Biochemist: The target is a DUF2188 domain-containing protein from Alphaproteobacteria, possibly a single domain of it: MTTAIFIVIFARKKWWIDLNGKTKGPFVTMDGAQQEAVALASGFAKDGRRAEVQVAEPGEKRRIVYQSSDIGMLGRAAALTNH

The starting nanobody is: QVQLVETGGGLVQPGGSLRLSCTASGFTFSEGVMNWVRQAPGKGLEWLSGISGGGDTIYYADSVKGRFTISRDNAKNTLYLQMNSLQPDDTAVYFCAKDLFLELAEGGDLDDIAYWGQGTQVTVSS

Co-folded model of the target and the binder:
């Protein structure tokens, strides 16, 4: 079973979501694109498919902000805020 | 899941040639805008060339124009880079990269790249 990896990425002054070469967008803000990507990924998880959301900010390492197999976005976000 | 795997790197003498290959999977290769990018030791990423899904539009960075040729075989899901007249300054890790968009933009933009391969080392030394 392959994990569906959604990438939230900044390009051409807008935010986009990519899954396996299929692009959704544009979004004006990172948070807007991320919220939509997590919603899409959660839908995959409800269907019993593994899913993950990564965010690719310019000049930053890509980071995972949601995983269906790791207690979900709330657990991931709490880990990020606890430094 | 998109995967890009580069092969064909190695050691070559100055003035020599190499052909790099990149096998792609997990997306419709014939629609994807594909790129070659390199990173020399201690340097940043340098975009080298891009090719449209159908192969009818191609751009090159000035540093490689006339020496390098990008091509693709959509039946084999494979991207190529033919590198001729290699010099020590061409020593780098070479990456296969897939663009976010399906239309090739002029001049290459590293920010447009959604997927990267692991890279293959090319070393030009006597």
């Amino acid at each position: 079973m392959t994990t569906a990896i959604f990438i939230v990425i900044f390009a051409r002054k807008k935010w986009w979501i990519d899954l396996n070469g299929k692009t959704k967008g544009p979004f004006v803000t990172m948070d807007g694109a991320q919220q939509e990507a997590v919603a899409l990924a959660s839908g995959f998880a409800k269907d019993g498919r593994r899913a993950e959301v990564q965010v690719a900010e310019p000049g930053e390492k890509r980071r995972i902000v949601y995983q269906s197999s790791d207690i979900g976005m709330l657990g991931r976000a709490a880990a990020l805020t606890n430094h | 899941q998109v995967q890009l795997v580069e092969t064909g790197g190695g050691l070559v003498q100055p003035g020599g040639s190499l052909r790099l290959s990149c096998t792609a999977s997990g997306f419709t290769f014939s629609e994807g805008v594909m790129n070659w990018v390199r990173q020399a030791p201690g340097k940043g990423l340098e975009w080298l060339s891009g090719i449209s899904g159908g192969g009818d539009t191609i751009y090159y960075a000035d540093s490689v124009k006339g020496r390098f040729t990008i091509s693709r075989d959509n039946a084999k899901n494979t991207l190529y880079l033919q590198m001729n007249s290699l010099q020590p300054d061409d020593t780098a890790v070479y990456f296969c990269a897939k663009d976010l968009f399906l239309e090739l933009a002029e001049g290459g933009d590293l920010d447009d790249i959604a997927y990267w391969g692991q890279g293959t080392q090319v070393t030009v030394s006597s």

How does it sit?

Structural biologist: The structures and binding effects here all come from computation, not experiment. Numbering runs sequentially along each chain. CDR3 supplies most contacts: its Leu100, Phe101 and Tyr115 lie against the target's strands, while its Asp112, Ile113 and Ala114 engage target loop arginines. The nanobody's Gln1 and Val2 touch target Ile5 and Asn20, and its Glu31 pairs with target Lys22.

Biochemist: The first trial makes two nanobody mutations, p.Phe101Ile and p.Ala114Ile. What happens?

Structural biologist: Phe101 rests against target Ala11, Arg12 and Trp16, and Ala114's backbone hydrogen-bonds to target Arg62. The pair is predicted to impair binding severely, leaving no reliable pose. Lost aromatic packing or crowding at 114 could be responsible.

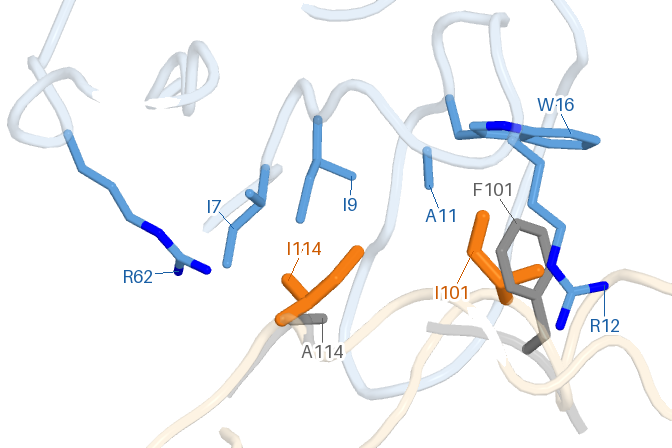
Mutations p.Phe101Ile and p.Ala114Ile overlaid on the earlier pose, with old side chains gray, new ones orange, and target residues, including Trp16 and Arg62, blue. Throughout, dashed lines are the polar contacts of just the one model drawn; a bond that most other predictions lack is treated as absent in the text.

Biochemist: What about p.Glu103His?

Structural biologist: Glu103 only grazes target Arg12. The modelled interface deteriorates, and the pose becomes uncertain. Longer-range attraction to that arginine may matter.

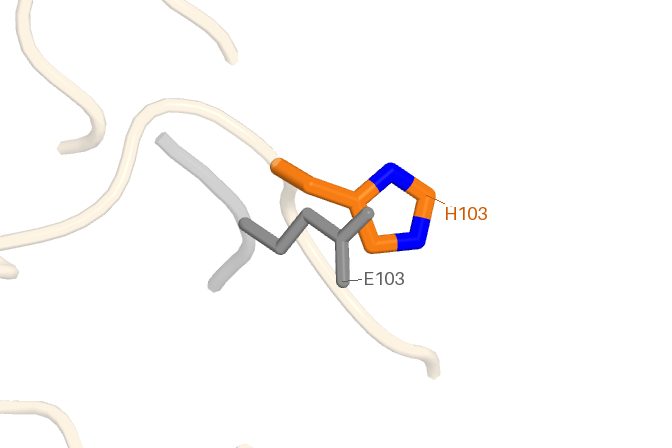
The p.Glu103His site, with no target residue close enough to draw.

Biochemist: And p.Ala105Asp?

Structural biologist: Ala105 also brushes target Arg12. Predicted binding is essentially unchanged. Aspartate stays just as peripheral, and the starting sequence remains the working design.

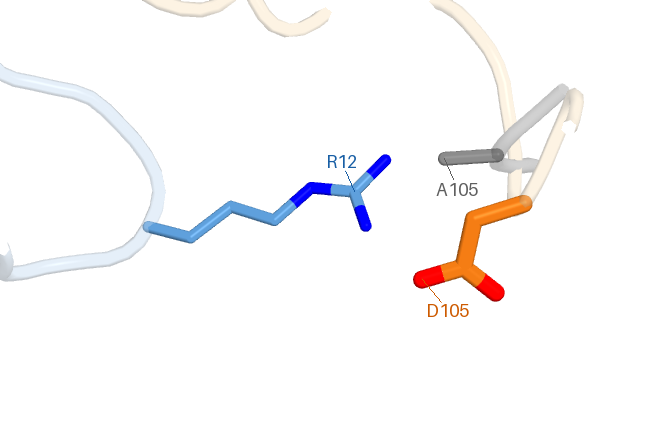
Mutation p.Ala105Asp beside target Arg12.

Biochemist: What does p.Tyr115Trp do?

Structural biologist: Tyr115 lies against target Ile7 and Asp18, hydrogen-bonding to Asp18 and the Asn20 backbone. The modelled interface deteriorates sharply, with no dependable pose. Tryptophan is larger and lacks the hydroxyl, so it probably cannot reproduce that fit.

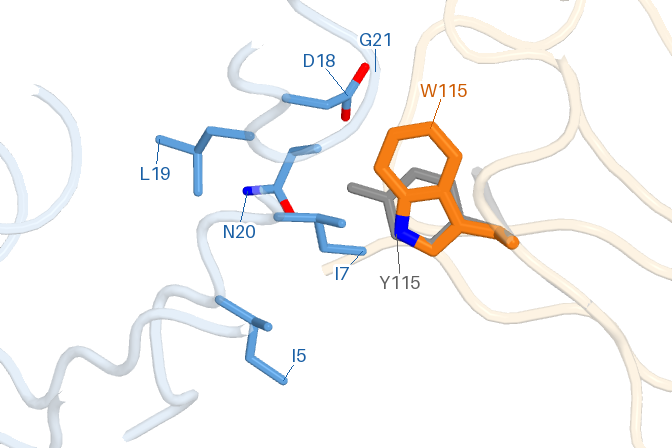
Mutation p.Tyr115Trp overlaid on the earlier pose, near target Ile7, Asp18 and Asn20.

Biochemist: How does p.Leu100Arg fare?

Structural biologist: Leu100 nestles among target Ile9, Trp16, Asp18 and Thr23, its backbone bonding to Thr23. Arginine is predicted to impair binding greatly. No clear pose emerges, perhaps because this partly hydrophobic patch resists burying a charge.

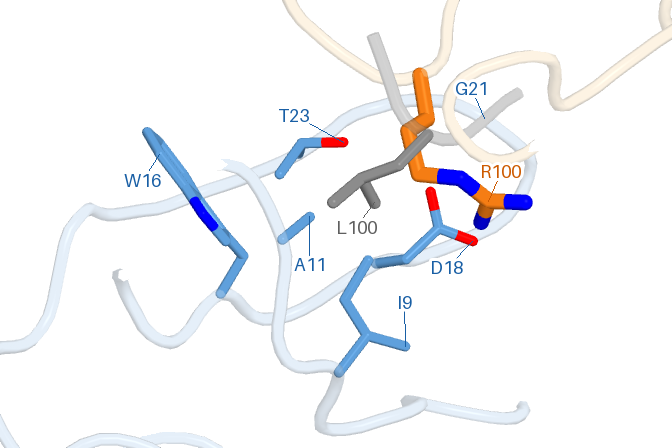
Mutation p.Leu100Arg among target Ile9, Trp16, Asp18 and Thr23.

Biochemist: And p.Tyr115Leu?

Structural biologist: This replaces the ring lying on target Ile7 and Asp18. The modelled interface deteriorates badly, and placement is uncertain. Hydrophobic bulk alone apparently cannot substitute for tyrosine.

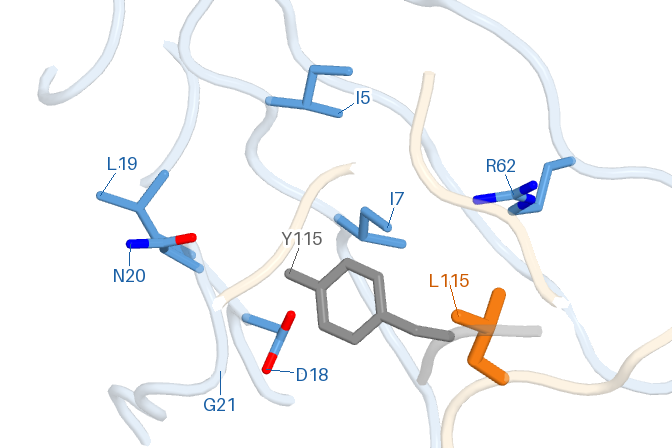
Mutation p.Tyr115Leu near target Ile7, Asp18 and Asn20.

Biochemist: What about p.Ile113Leu with p.Ala114Ser?

Structural biologist: Both original residues hydrogen-bond through their backbones to target Arg62. The pair is predicted to improve binding and enters the working design. Those bonds persist, while Ser114 packs against target Asp18 and hydrogen-bonds to it. Nanobody Lys98 gains a salt bridge to that aspartate and touches target Gly21. Tyr115 loses its bond to the aspartate's side chain but gains one to the target's Ile5 backbone. Serine's hydroxyl plausibly reorganizes this polar network, although neither mutation is tested alone.

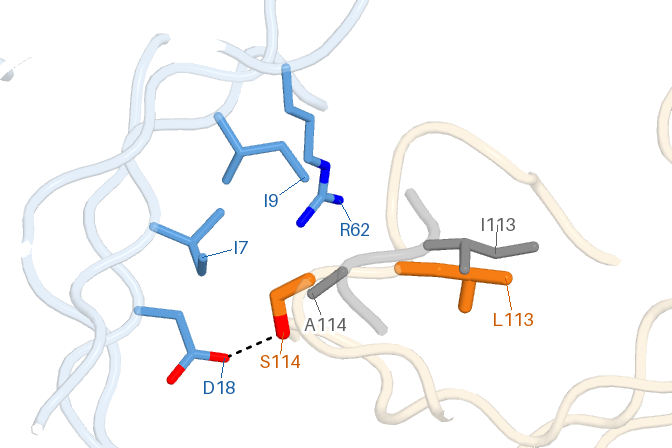
Mutations p.Ile113Leu and p.Ala114Ser with target Ile7, Ile9, Asp18 and Arg62.

Biochemist: How does p.Glu103His behave in this background?

Structural biologist: Glu103 still skims target Arg12. The mutation is again predicted to impair binding. Histidine keeps that marginal contact, and nanobody Lys98 gains a bond to the target's Gly21 backbone. The contacts don't explain the decline, though losing negative charge might.

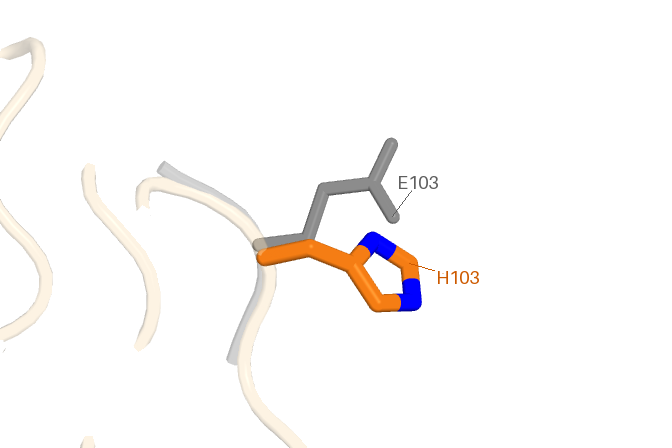
Mutation p.Glu103His, with no target residue within drawing range.

Biochemist: And p.Tyr115Lys?

Structural biologist: Tyr115 now bonds to the target backbone at Ile5, Asp18 and Asn20, and lies against Ile5, Ile7 and Asp18. The modelled interface deteriorates steeply. Lysine merely brushes target Arg62, and nanobody Lys98 loses its salt bridge, suggesting that tyrosine also supports neighbouring contacts.

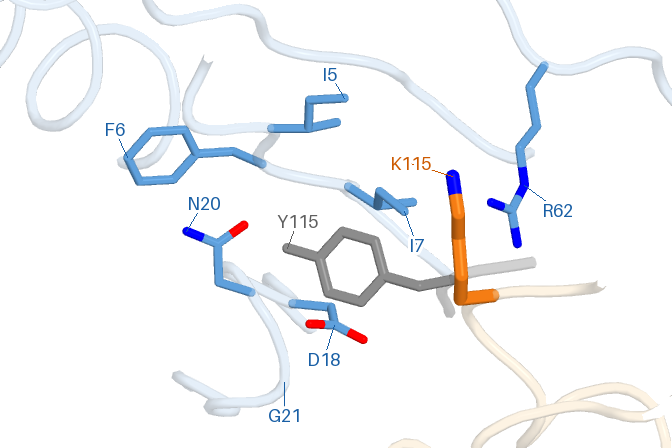
Mutation p.Tyr115Lys near target Ile7, Asp18 and Arg62.

Biochemist: What about p.Tyr115Gly?

Structural biologist: The same tyrosine contacts, spanning target Ile5, Ile7, Asp18 and Asn20, are involved. Glycine is predicted to impair binding severely. There is no trustworthy pose, presumably because nothing fills the ring's place.

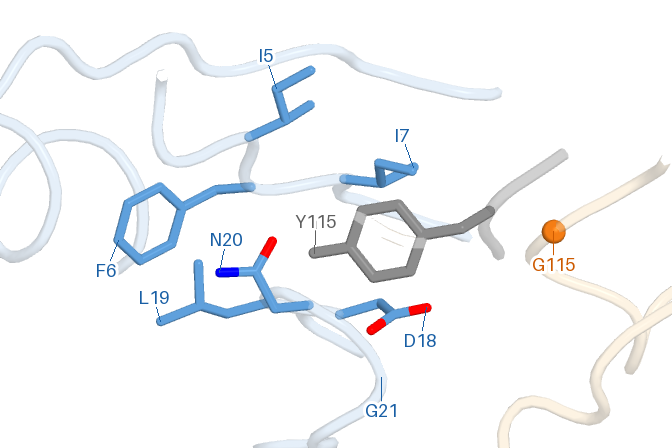
Mutation p.Tyr115Gly near target Ile5, Ile7 and Asp18.

Biochemist: And p.Tyr115Asn?

Structural biologist: An amide replaces the tyrosine that covers target Ile7 and bonds to the nearby backbone. The modelled interface deteriorates, though less than with the other replacements. Asparagine only grazes target Ile7, Asp18 and Arg62, and is probably too short to do tyrosine's job.

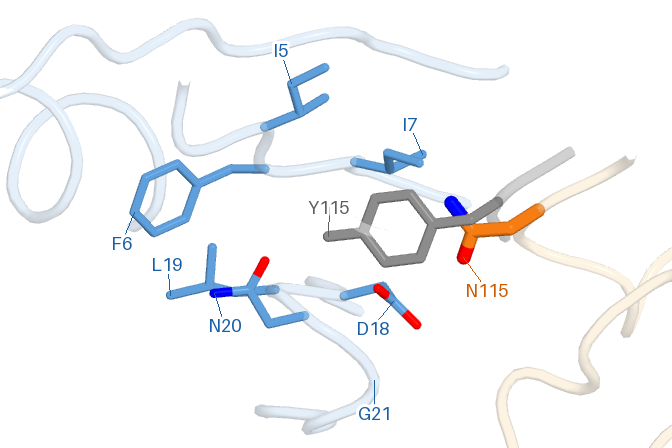
Mutation p.Tyr115Asn near target Ile7, Asp18 and Asn20.

Biochemist: What does p.Asp112Gly do?

Structural biologist: Asp112 forms a salt bridge with target Arg12. Glycine is predicted to improve binding and joins the working design. It lightly touches target Ile9 and Ala11, while nanobody Gln1 gains a bond to the target's Ile5 backbone and Tyr115 settles against target Asn20. Exposed salt bridges often contribute little, and glycine's flexibility may let the loop seat better.

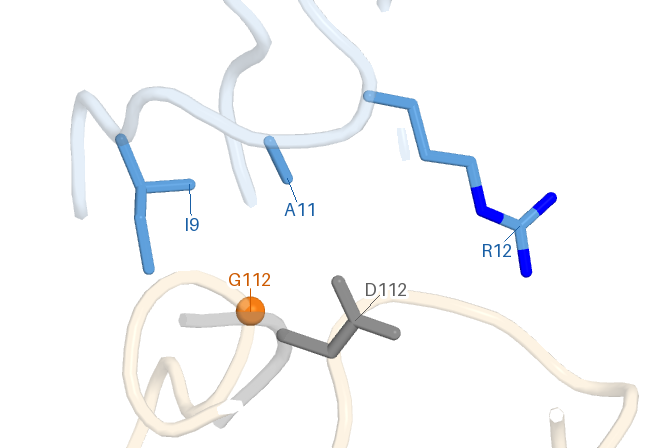
Mutation p.Asp112Gly with target Ile9, Ala11 and Arg12.

Biochemist: How about p.Glu103His with p.Leu110Ile?

Structural biologist: Glu103 sits at the edge of target Arg12, and Leu110 has no consistent target contact. The modelled interface deteriorates sharply, without a reliable pose. Histidine's earlier results make it a suspect, but branched isoleucine might also disturb the loop.

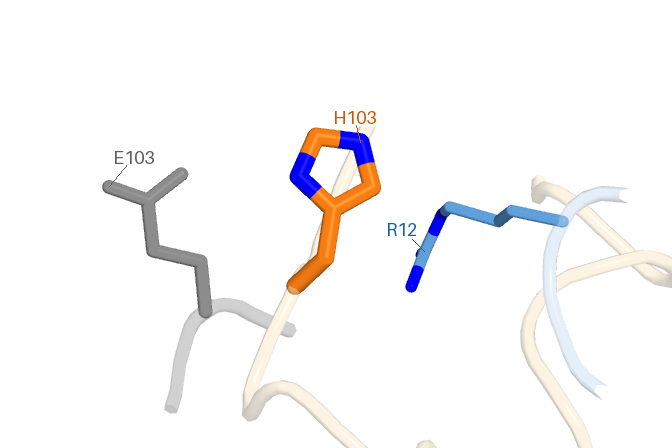
Mutation p.Glu103His beside target Arg12.

Biochemist: And p.Phe101Asp?

Structural biologist: Phe101 covers target Ala11, Arg12 and Trp16. Aspartate is predicted to impair binding greatly. It contacts target Thr23 instead, making a backbone hydrogen bond there while Leu100 loses its own. Nanobody Gln1 also loses contacts. Gains elsewhere, including Glu31 pairing with target Lys22, apparently cannot offset the missing aromatic packing.

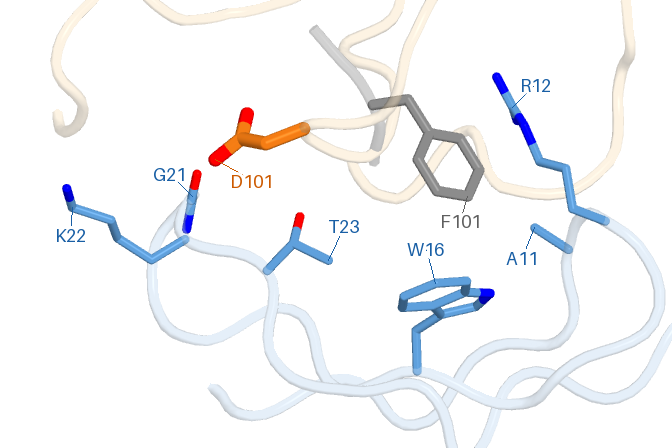
Mutation p.Phe101Asp with target Ala11, Arg12, Trp16 and Thr23.

Biochemist: What about p.Asp99Thr with p.Ser114Ala?

Structural biologist: Asp99 scarcely meets target Asp18, whereas Ser114 touches target Ile7 and bonds to Asp18 and Arg62. The modelled interface deteriorates badly. The pose shifts, Thr99 makes no lasting contact, and Ala114 rests on target Ile9. Nanobody Asp109 and Asp111 engage target Arg12, but Gln1 and Val2 lose contacts. The missing serine hydroxyl is a plausible cause, though this trial doesn't isolate it.

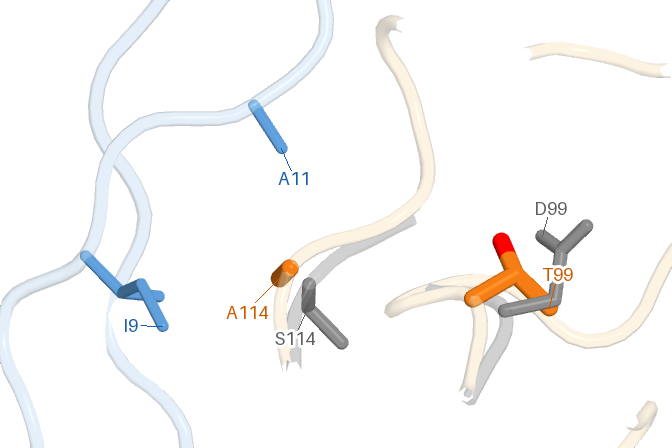
Mutations p.Asp99Thr and p.Ser114Ala near target Ile9 and Ala11, with the old binder overlaid on the new pose.

Biochemist: And p.Leu113Ile with p.Ser114Ala?

Structural biologist: Both current backbones bond to target Arg62, and serine also bonds to target Asp18. Restoring the starting residues is predicted to impair binding severely. The pose shifts again: Ile113 disengages, Ala114 meets target Ile9, and the nanobody's N-terminus loses contacts. Both shifted variants lack Ser114, which implicates it without proving the point.

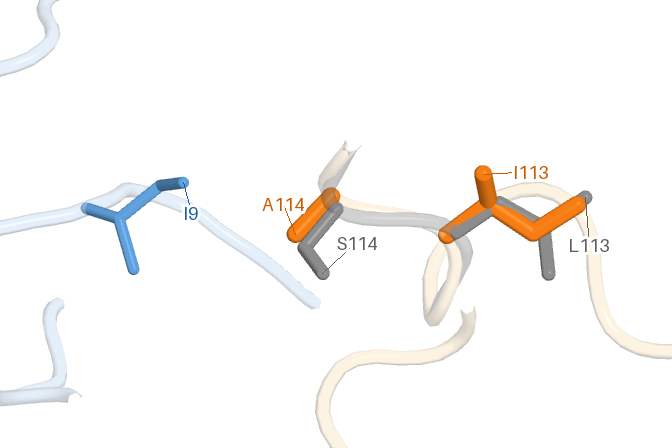
Mutations p.Leu113Ile and p.Ser114Ala near target Ile9, with the old binder overlaid on the new pose.

Biochemist: How does p.Leu100Lys fare?

Structural biologist: Leu100 still sits among target Ile9, Trp16, Asp18 and Thr23. The modelled interface deteriorates steeply, with no convincing pose. As with arginine, positive charge seems unwelcome despite the nearby aspartate.

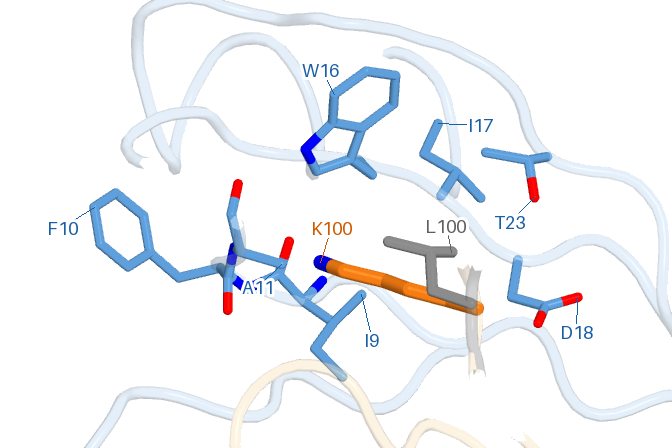
Mutation p.Leu100Lys overlaid on the earlier pose, near target Ile9, Trp16 and Asp18.

Biochemist: What about p.Phe101Tyr with p.Gly112Asn?

Structural biologist: Phe101 lies on target Ala11, Arg12 and Trp16, and Gly112 skims target Ile9 and Ala11. Together the mutations are predicted to impair binding greatly, leaving placement unresolved. Either the added hydroxyl or the loss of glycine's compactness could be responsible.

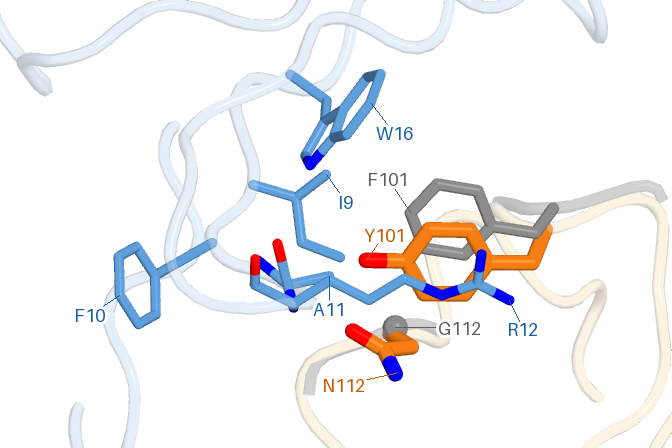
Mutations p.Phe101Tyr and p.Gly112Asn overlaid on the earlier pose, near target Ala11, Arg12 and Trp16.

Biochemist: Which design comes out best?

Structural biologist: The one carrying p.Asp112Gly, p.Ile113Leu and p.Ala114Ser. Its predicted binding is far better than the starting design's, with moderate confidence in the interface. Its sequence is: QVQLVETGGGLVQPGGSLRLSCTASGFTFSEGVMNWVRQAPGKGLEWLSGISGGGDTIYYADSVKGRFTISRDNAKNTLYLQMNSLQPDDTAVYFCAKDLFLELAEGGDLDGLSYWGQGTQVTVSS

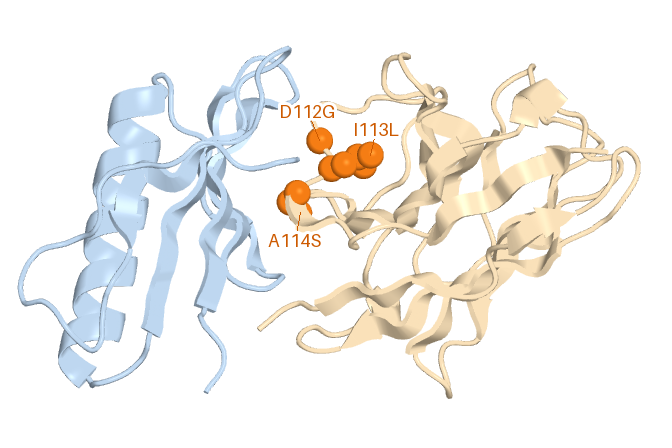
The final complex, with the target pale blue, the binder pale orange and the mutated side chains as orange spheres.

Biochemist: So what does this target want from a binder?

Structural biologist: The predictions favor hydrophobic packing beside a polar network. Nanobody Leu100 and Phe101 supply aliphatic and aromatic cover around target Trp16. Positively charged Lys98 and small, polar Ser114 meet target Asp18, while Tyr115 combines ring packing with bonds to the target backbone. The backbones at nanobody positions 113 and 114 hold target Arg62, and Gln1 and Val2 add framework contacts. Glycine is favored over aspartate at 112, even at the cost of a salt bridge. The predictions argue against positive charge at 100, aspartate at 101, histidine at 103, and every tested replacement for Tyr115.